# Shaping a nanobody against FlbD

The target is FlbD, a bacterial flagellar protein, and the binder is a 124-residue nanobody.

Target sequence: MIRVSGLQGRELTLNADLIETIERTPDTIIKLTNERRYIVREAPEEVVRRVIEFRQAILSGPEIIDRSAPPRSPPQ

Starting nanobody: QVQLVESVGGLVQPGDSLRLSCAASGPNVNYHILAWFRQVPGKEREFVSHIYPIGGTNYADSVEGRFTISRDSAKRTVYLQMNTLAPEDTAAYYCAAIEVDPGTGEYTEEPDSWGQGTLVTVSS

Backbone model:
């Protein structure tokens, strides 16, 4: 799941596993495999970064037991 | 639901230019994708061009390089600048709007609103 912003700046969460394409027109267009389309305020590179970050968090899921790892997020 | 009103078209000669405008009114116009379609009598309506809310554009192959779509958010108007007109560009031209949910950004590619159409004739 990744967070993105609609045209008025409201946040929504997308299932990153459903993303088929990300296009710059300069508008950022996210097409999902279920044919839904979204115009979002984030740049395509930022959307890609968030997908990568989400995937990395999934692969690191067991790390919540690793007491030597630094906190994963700042409080704020 | 937005309302769309096209400018008066015209009769021009091959090689001439013509600019169409379409005034849009209603809720959230500036968040709509605005488009031009055209229809030759006896044929299906065909896509000409569209413009996204921030200004991204796409064109049908038959008009790319000759036509330019633009929008003016302050005037809530979309324009079609048609250069190097040829007889095959003769058609009724329609302004169209695709609603984009301003909160989620979600849309479908099917227009929600249409203008009445305006005739452009390029003499042969």
């Amino acid at each position: 799941m990744i967070r993105v912003s609609g045209l008025q700046g409201r946040e929504l969460t997308l299932n990153a596993d459903l993303i088929e394409t990300i296009e710059r027109t300069p508008d950022t267009i996210i097409k999902l495999t279920n044919e839904r389309r979204y115009i979002v305020r984030e740049a395509p590179e930022e959307v890609v970064r968030r997908v990568i970050e989400f995937r990395q968090a999934i692969l690191s899921g067991p790390e919540i037991i690793d007491r030597s790892a630094p906190p994963r997020s700042p409080p704020q | 639901q937005v309302q769309l009103v096209e400018s008066v078209g015209g009769l021009v000669q091959p090689g001439d230019s013509l600019r169409l405008s379409c005034a849009a009114s209603g809720p959230n116009v500036n968040y709509h994708i605005l488009a031009w379609f055209r229809q030759v009598p006896g044929k299906e309506r065909e896509f000409v061009s569209h413009i996204y809310p921030i200004g991204g554009t796409n064109y049908a192959d038959s008009v790319e390089g000759r036509f330019t779509i633009s929008r003016d958010s302050a005037k809530r108007t979309v324009y079609l600048q048609m250069n190097t007109l040829a007889p095959e560009d003769t058609a009724a031209y329609y302004c169209a709007a695709i609603e984009v949910d301003p909160g989620t950004g979600e849309y479908t590619e099917e227009p929600d609103s249409w203008g009445q159409g305006t005739l452009v004739t390029v003499s042969s």

The site on FlbD combines strand residues, including Leu12, Ile29 and Arg36 to Ile39, with loops carrying Leu7, Gln8 and Thr25 to Asp27. At the start, the nanobody's CDR1 meets the target's Leu7, Gln8 and Ile39, CDR2 gathers around Asp27, and CDR3 runs along the Arg36 to Ile39 strand. Numbering is sequential along each chain and follows no antibody scheme.

All structures and binding changes here are computed, not measured. Each variant is compared with the working design, the best one so far, and every substitution is in the nanobody.

## 1. Ile54Lys and Tyr107Phe

Together, Ile54Lys in CDR2 and Tyr107Phe in CDR3 are predicted to improve binding. Lys54 keeps the backbone hydrogen bond to the target's Asp27, brings a positive charge near that acid and also reaches Pro26. Phe107 retains the tyrosine's contacts with the target's Ile29, Arg37 and Ile39 and adds Tyr38, so the hydroxyl seems dispensable. Either substitution could be responsible, and both enter the working design.

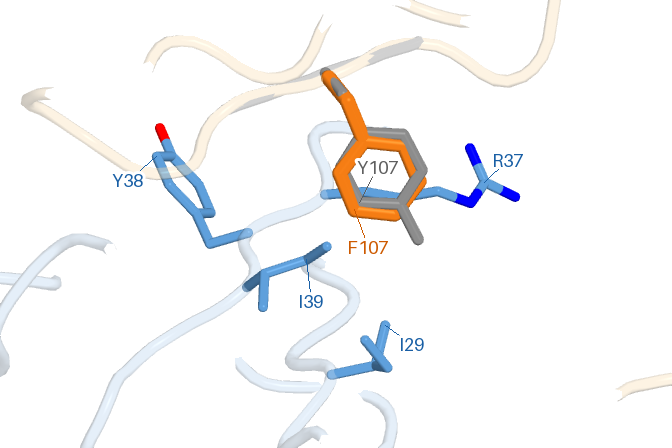
Tyr107Phe beside the target's Ile29, Arg37, Tyr38 and Ile39, with the old side chain gray, the new one orange and target residues blue. Each close-up shows one of several predicted models, with close polar atoms joined by dashes; the text counts only contacts that most of the models share.

## 2. Gly56Glu

Gly56Glu in CDR2 is predicted to be severely damaging. The glycine backbone hydrogen-bonds to the target's Asp27, but the variant cannot be placed reliably on the target. Crowding and repulsion between the two acids are plausible causes. Gly56 stays.

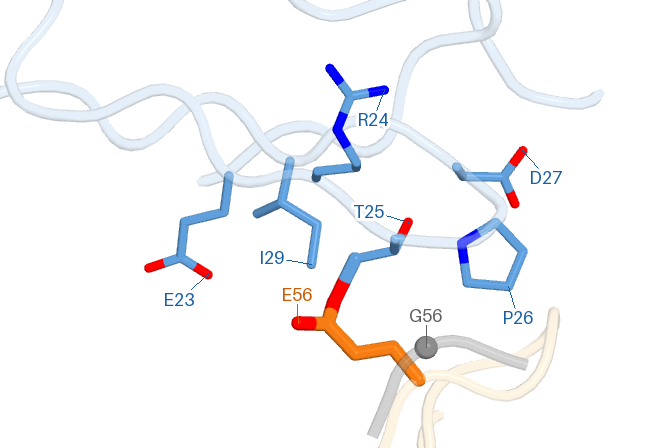
Gly56Glu near the target's Glu23, Thr25, Asp27 and Ile29.

## 3. Gly105Ala

Predicted affinity increases with Gly105Ala in CDR3. The backbone hydrogen bond to the target's Ile39 survives, and the new methyl group meets Leu12, probably filling a small hydrophobic space. The gain comes even though the nanobody's Pro102 loses its backbone bonds to the target's Leu7 and Gln8. Ala105 is carried forward.

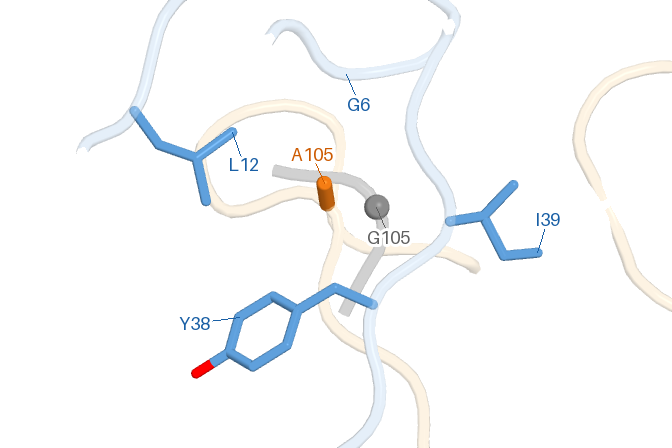
Gly105Ala among the target's Gly6, Leu12, Tyr38 and Ile39.

## 4. Tyr52Phe

Tyr52Phe in CDR2 is predicted to be tolerated, with no clear gain. The ring still lies against the target's Asp27 and Ile29 and now touches Ile39, while the nanobody's Gly55 and Gly56 lose their hydrogen bonds to Asp27. These changes may offset each other. The working design keeps Tyr52.

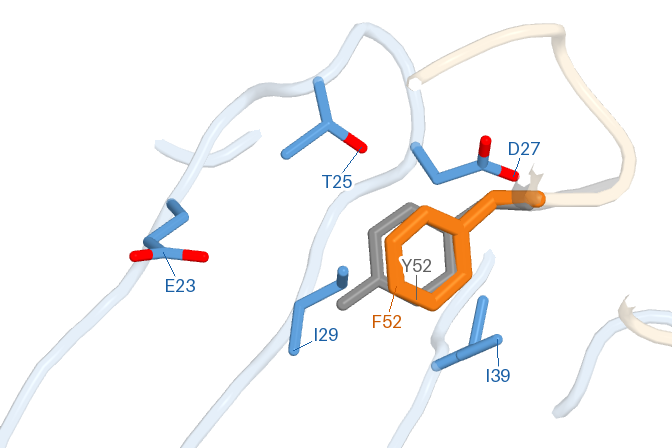
Tyr52Phe with the target's Thr25, Asp27, Ile29 and Ile39.

## 5. Tyr31Met

Tyr31Met in CDR1 is predicted to impair binding. Tyrosine covers both Leu7 and Gln8 of the target, whereas methionine touches only Leu7. A flexible chain seems a poor replacement for the broad ring, and Tyr31 remains.

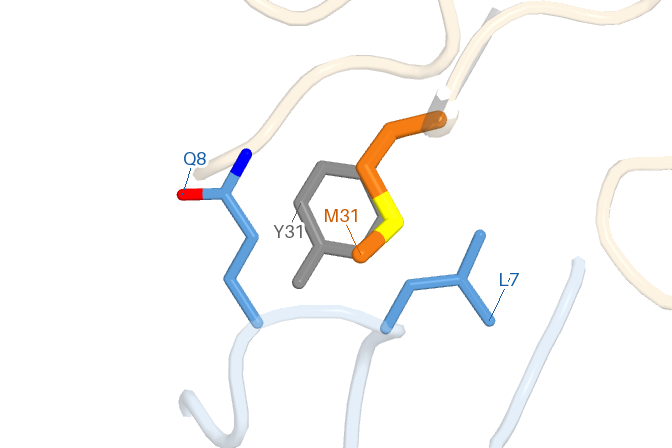
Tyr31Met next to the target's Leu7 and Gln8.

## 6. Pro102Leu and Glu106Ser

Pro102Leu and Glu106Ser, both in CDR3, are together predicted to destabilize the complex greatly. Leu102 makes fuller contact with the target's Gln8 but gives up proline's rigidity. Ser106 stays against the target's Tyr38, yet replaces the salt bridge to Arg36 with a hydrogen bond. A looser loop and the lost charge pair could each contribute, and neither substitution is kept.

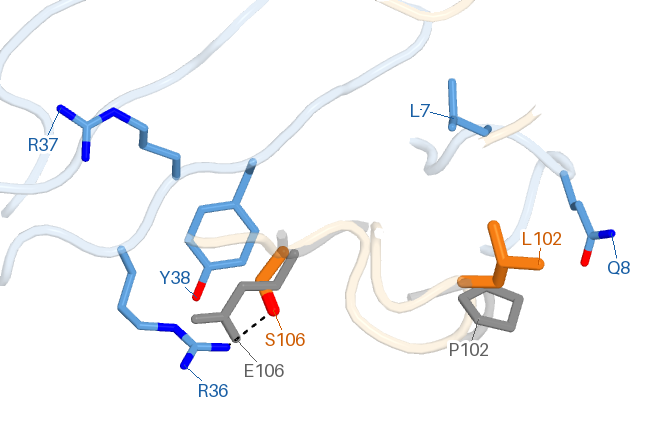
Pro102Leu and Glu106Ser with the target's Leu7, Gln8, Arg36 and Tyr38.

## 7. Tyr52Glu

With Tyr52Glu, predicted affinity decreases. Glutamate forms a hydrogen bond to the target's Thr25, but abandons the ring's packing against Ile29 and puts a negative charge close to Asp27. The nanobody's Gly55 and Gly56 again lose their bonds to Asp27. Since that also happens with phenylalanine, the missing ring and the like charges are likelier causes. Tyr52 is retained.

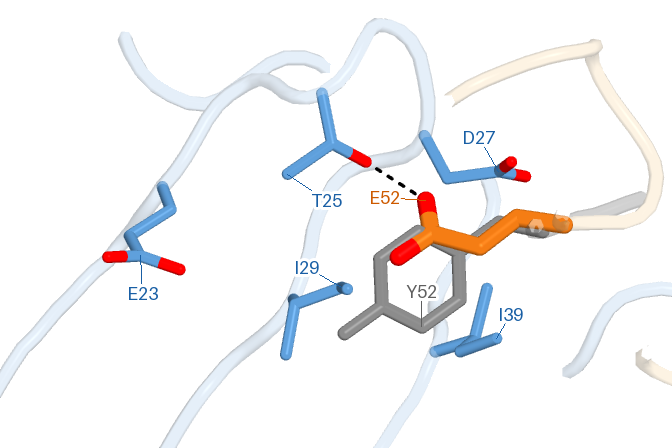
Tyr52Glu near the target's Thr25, Asp27 and Ile29.

## 8. Ala105Val and Phe107Lys

Combining Ala105Val with Phe107Lys is predicted to impair binding severely. No dependable model of the complex emerges, so the new contacts are unknown. Valine may be too large beside the target's Leu12, while lysine would bring a positive charge near Arg37 and the hydrophobic Ile29 and Ile39. The effects cannot be separated, and both are discarded.

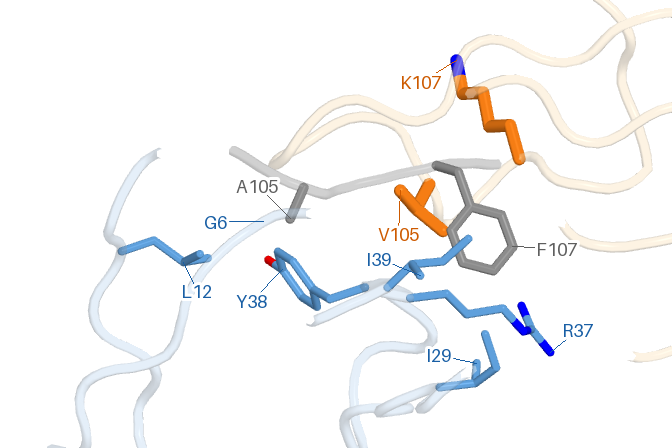
Ala105Val and Phe107Lys, overlaid on the working design's pose, with the target's Leu12, Ile29, Arg37 and Ile39.

## 9. Glu109Asp

Glu109Asp in CDR3 is predicted to stabilize the complex. Both acids form a salt bridge with the target's Arg37, and the nanobody's Lys54 loses its contact with the target's Pro26, so the contacts do not explain the gain. The shorter side chain may have less freedom to lose on binding. Asp109 joins the working design.

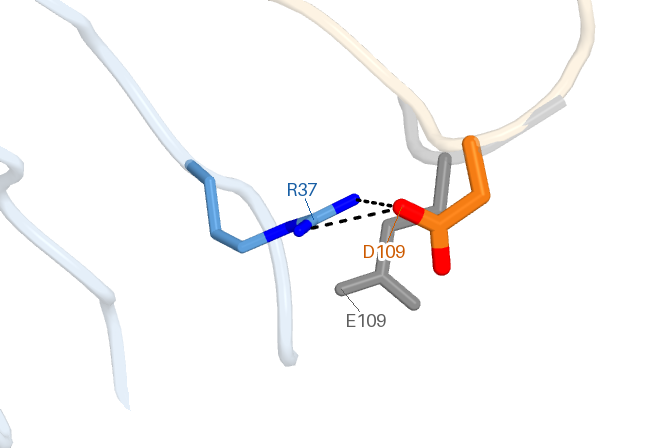
Glu109Asp facing the target's Arg37.

## 10. Gly103Ser

Gly103Ser in CDR3 leaves predicted affinity essentially unchanged. Glycine only grazes the target's Arg10 and Leu12, while serine rests against Arg10. This extra contact apparently adds little, and Gly103 stays.

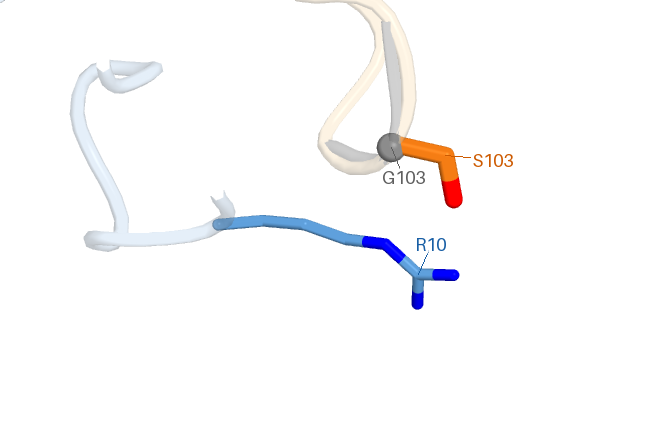
Gly103Ser beside the target's Arg10.

## 11. Asn28Asp

Asn28Asp in CDR1 is predicted to be neutral. Both side chains merely brush the target's Gln8, which suggests that the new charge has no close partner to attract or repel. The substitution is not adopted.

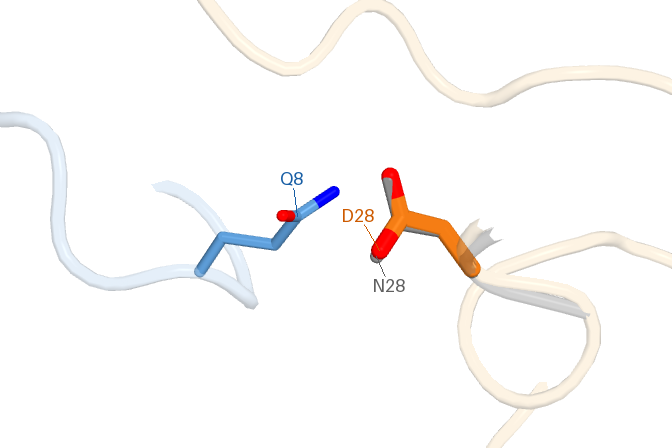
Asn28Asp near the target's Gln8.

## 12. Tyr31Ile

Predicted affinity decreases sharply with Tyr31Ile. Isoleucine still touches the target's Leu7 and Gln8, but its neighbors shift: the nanobody's Ile33 and Tyr52 lose contact with the target's Ile39, while Pro53 gains it. A new hydrogen bond from the nanobody's Asn28 to Gln8 does not compensate. The ring's shape may help seat the surrounding loops, and Tyr31 is kept.

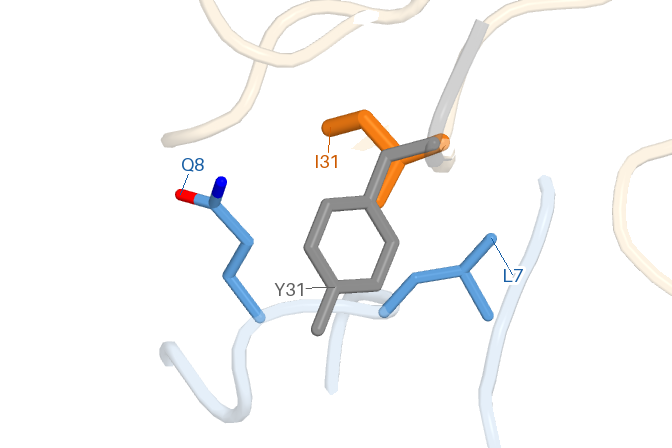
Tyr31Ile against the target's Leu7 and Gln8.

## 13. Thr104Gly

Thr104Gly in CDR3 is predicted to be damaging. Either residue makes only glancing contact with the target's Leu12 and Tyr38, so the contacts offer no explanation. Glycine may make the loop too flexible just before it pairs with the target strand. Thr104 remains.

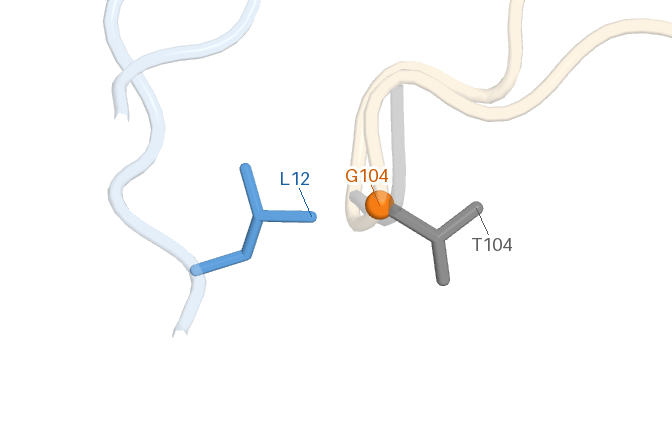
Thr104Gly close to the target's Leu12.

## 14. Tyr52Phe

Tried on the working design that now carries Asp109, Tyr52Phe is again predicted to be tolerated without benefit. Here tyrosine touches the target's Thr25, Asp27, Ile29 and Ile39, and phenylalanine keeps all but Thr25. The ring seems to matter more than its hydroxyl. Tyr52 stays.

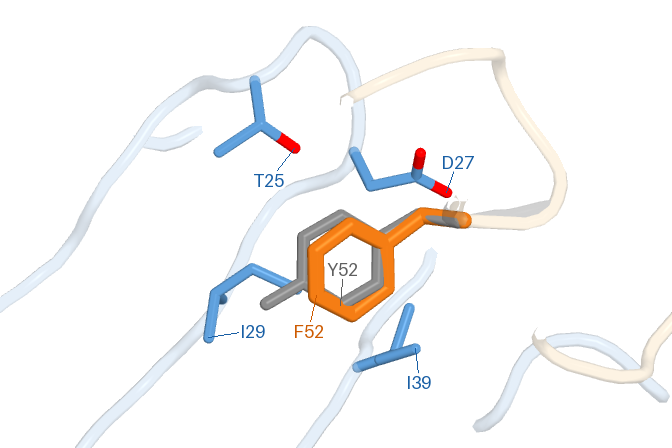
Tyr52Phe among the target's Thr25, Asp27, Ile29 and Ile39.

## 15. Ile33Glu

Ile33Glu in CDR1 is predicted to destabilize the complex strongly. Glutamate gives up the hydrophobic contact with the target's Ile39 and forms a salt bridge with Arg37, while the nanobody's Asp109 loses its own bridge to that arginine. The variant thus appears to sacrifice packing only to exchange one charge pair for another. Ile33 is retained.

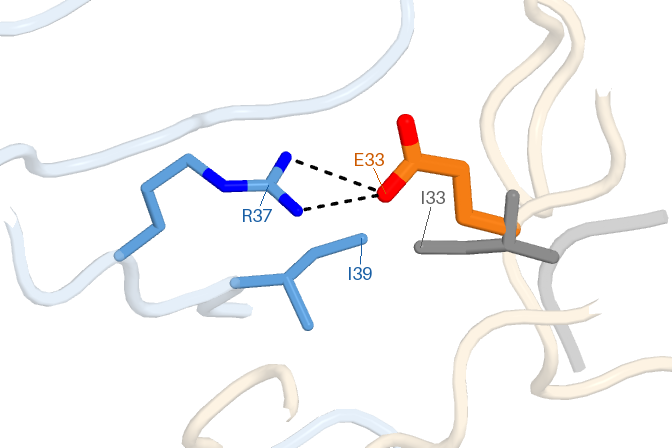
Ile33Glu with the target's Arg37 and Ile39.

## 16. Asn28Asp and Ile33Trp

Asn28Asp paired with Ile33Trp is predicted to be highly damaging. The variant finds no convincing position on the target. Because Asn28Asp alone makes little difference, tryptophan is the likely cause, perhaps being too bulky for the space isoleucine occupies against the target's Ile39. Neither is carried forward.

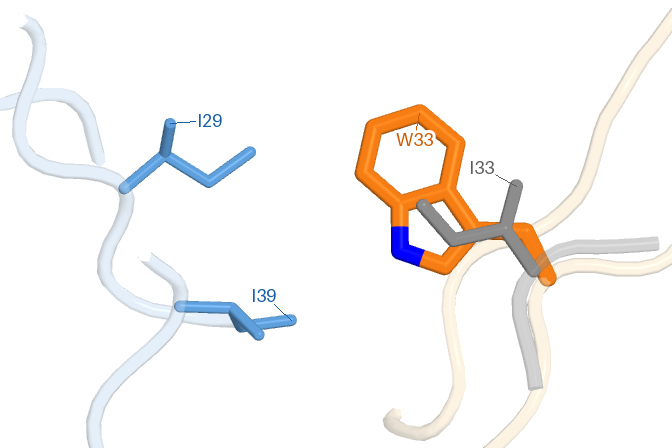
Ile33Trp near the target's Ile29 and Ile39.

## 17. Tyr31Ser and Pro53His

Predicted affinity decreases when Tyr31Ser in CDR1 accompanies Pro53His in CDR2. Ser31 touches the target's Leu7 but loses Gln8, and His53 contacts Leu7 as proline does. The result fits the other replacements of Tyr31, though losing proline's constraint on the loop may also contribute. The working design is unchanged.

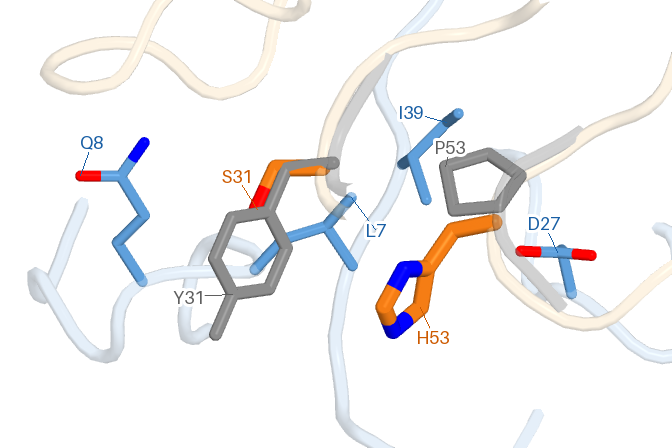
Tyr31Ser and Pro53His with the target's Leu7, Gln8, Asp27 and Ile39.

## 18. Gly56Phe

Gly56Phe is predicted to impair binding. In the working design, Gly56 makes a backbone-to-backbone hydrogen bond with the target's Thr25. Phe56 bonds to Asp27 instead and lays its ring against Asp27 and Ile29. With both an acidic and an aromatic replacement faring worse, the loop probably benefits from glycine's small size or backbone freedom. Gly56 stays.

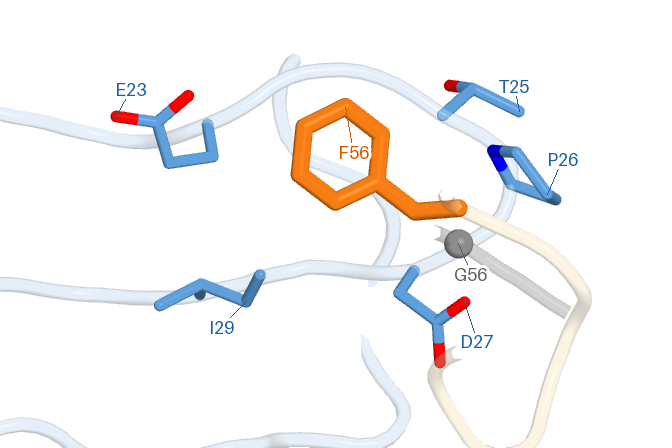
Gly56Phe beside the target's Thr25, Pro26, Asp27 and Ile29.

## What FlbD wants from a binder

The best design overall carries Ile54Lys, Gly105Ala, Tyr107Phe and Glu109Asp. It is predicted to bind much better than the starting nanobody, and its modelled interface is moderately confident.

Final nanobody: QVQLVESVGGLVQPGDSLRLSCAASGPNVNYHILAWFRQVPGKEREFVSHIYPKGGTNYADSVEGRFTISRDSAKRTVYLQMNTLAPEDTAAYYCAAIEVDPGTAEFTDEPDSWGQGTLVTVSS

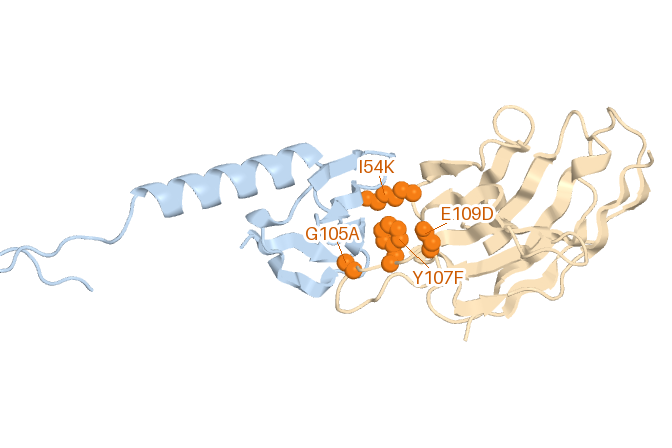
The whole final complex, with FlbD pale blue, the nanobody pale orange and the side chains that differ from the start as orange spheres.

The predictions favor a CDR3 that pairs with the target's strand through backbone hydrogen bonds, from position 105 to Ile39 and from 107 to Arg37. Alanine suits 105, against the target's Leu12, and an aromatic ring suits 107, over Ile29 and Ile39. Acids at 106 and 109 meet the target's Arg36 and Arg37, with aspartate preferred at 109.

In CDR1, the predictions favor tyrosine at 31 across the target's Leu7 and Gln8, and a moderately sized hydrophobic residue at 33 against Ile39. In CDR2, they favor an aromatic ring at 52 and glycine at 56, with lysine at 54 supported only alongside Phe107.

They weigh against acids at 52 or 56 near the target's Asp27, an acid or great bulk at 33, the loss of the ring at 31, and glycine at 104. Extra contacts alone are not enough: the favored side chains fit the available space and preserve the pairings around them.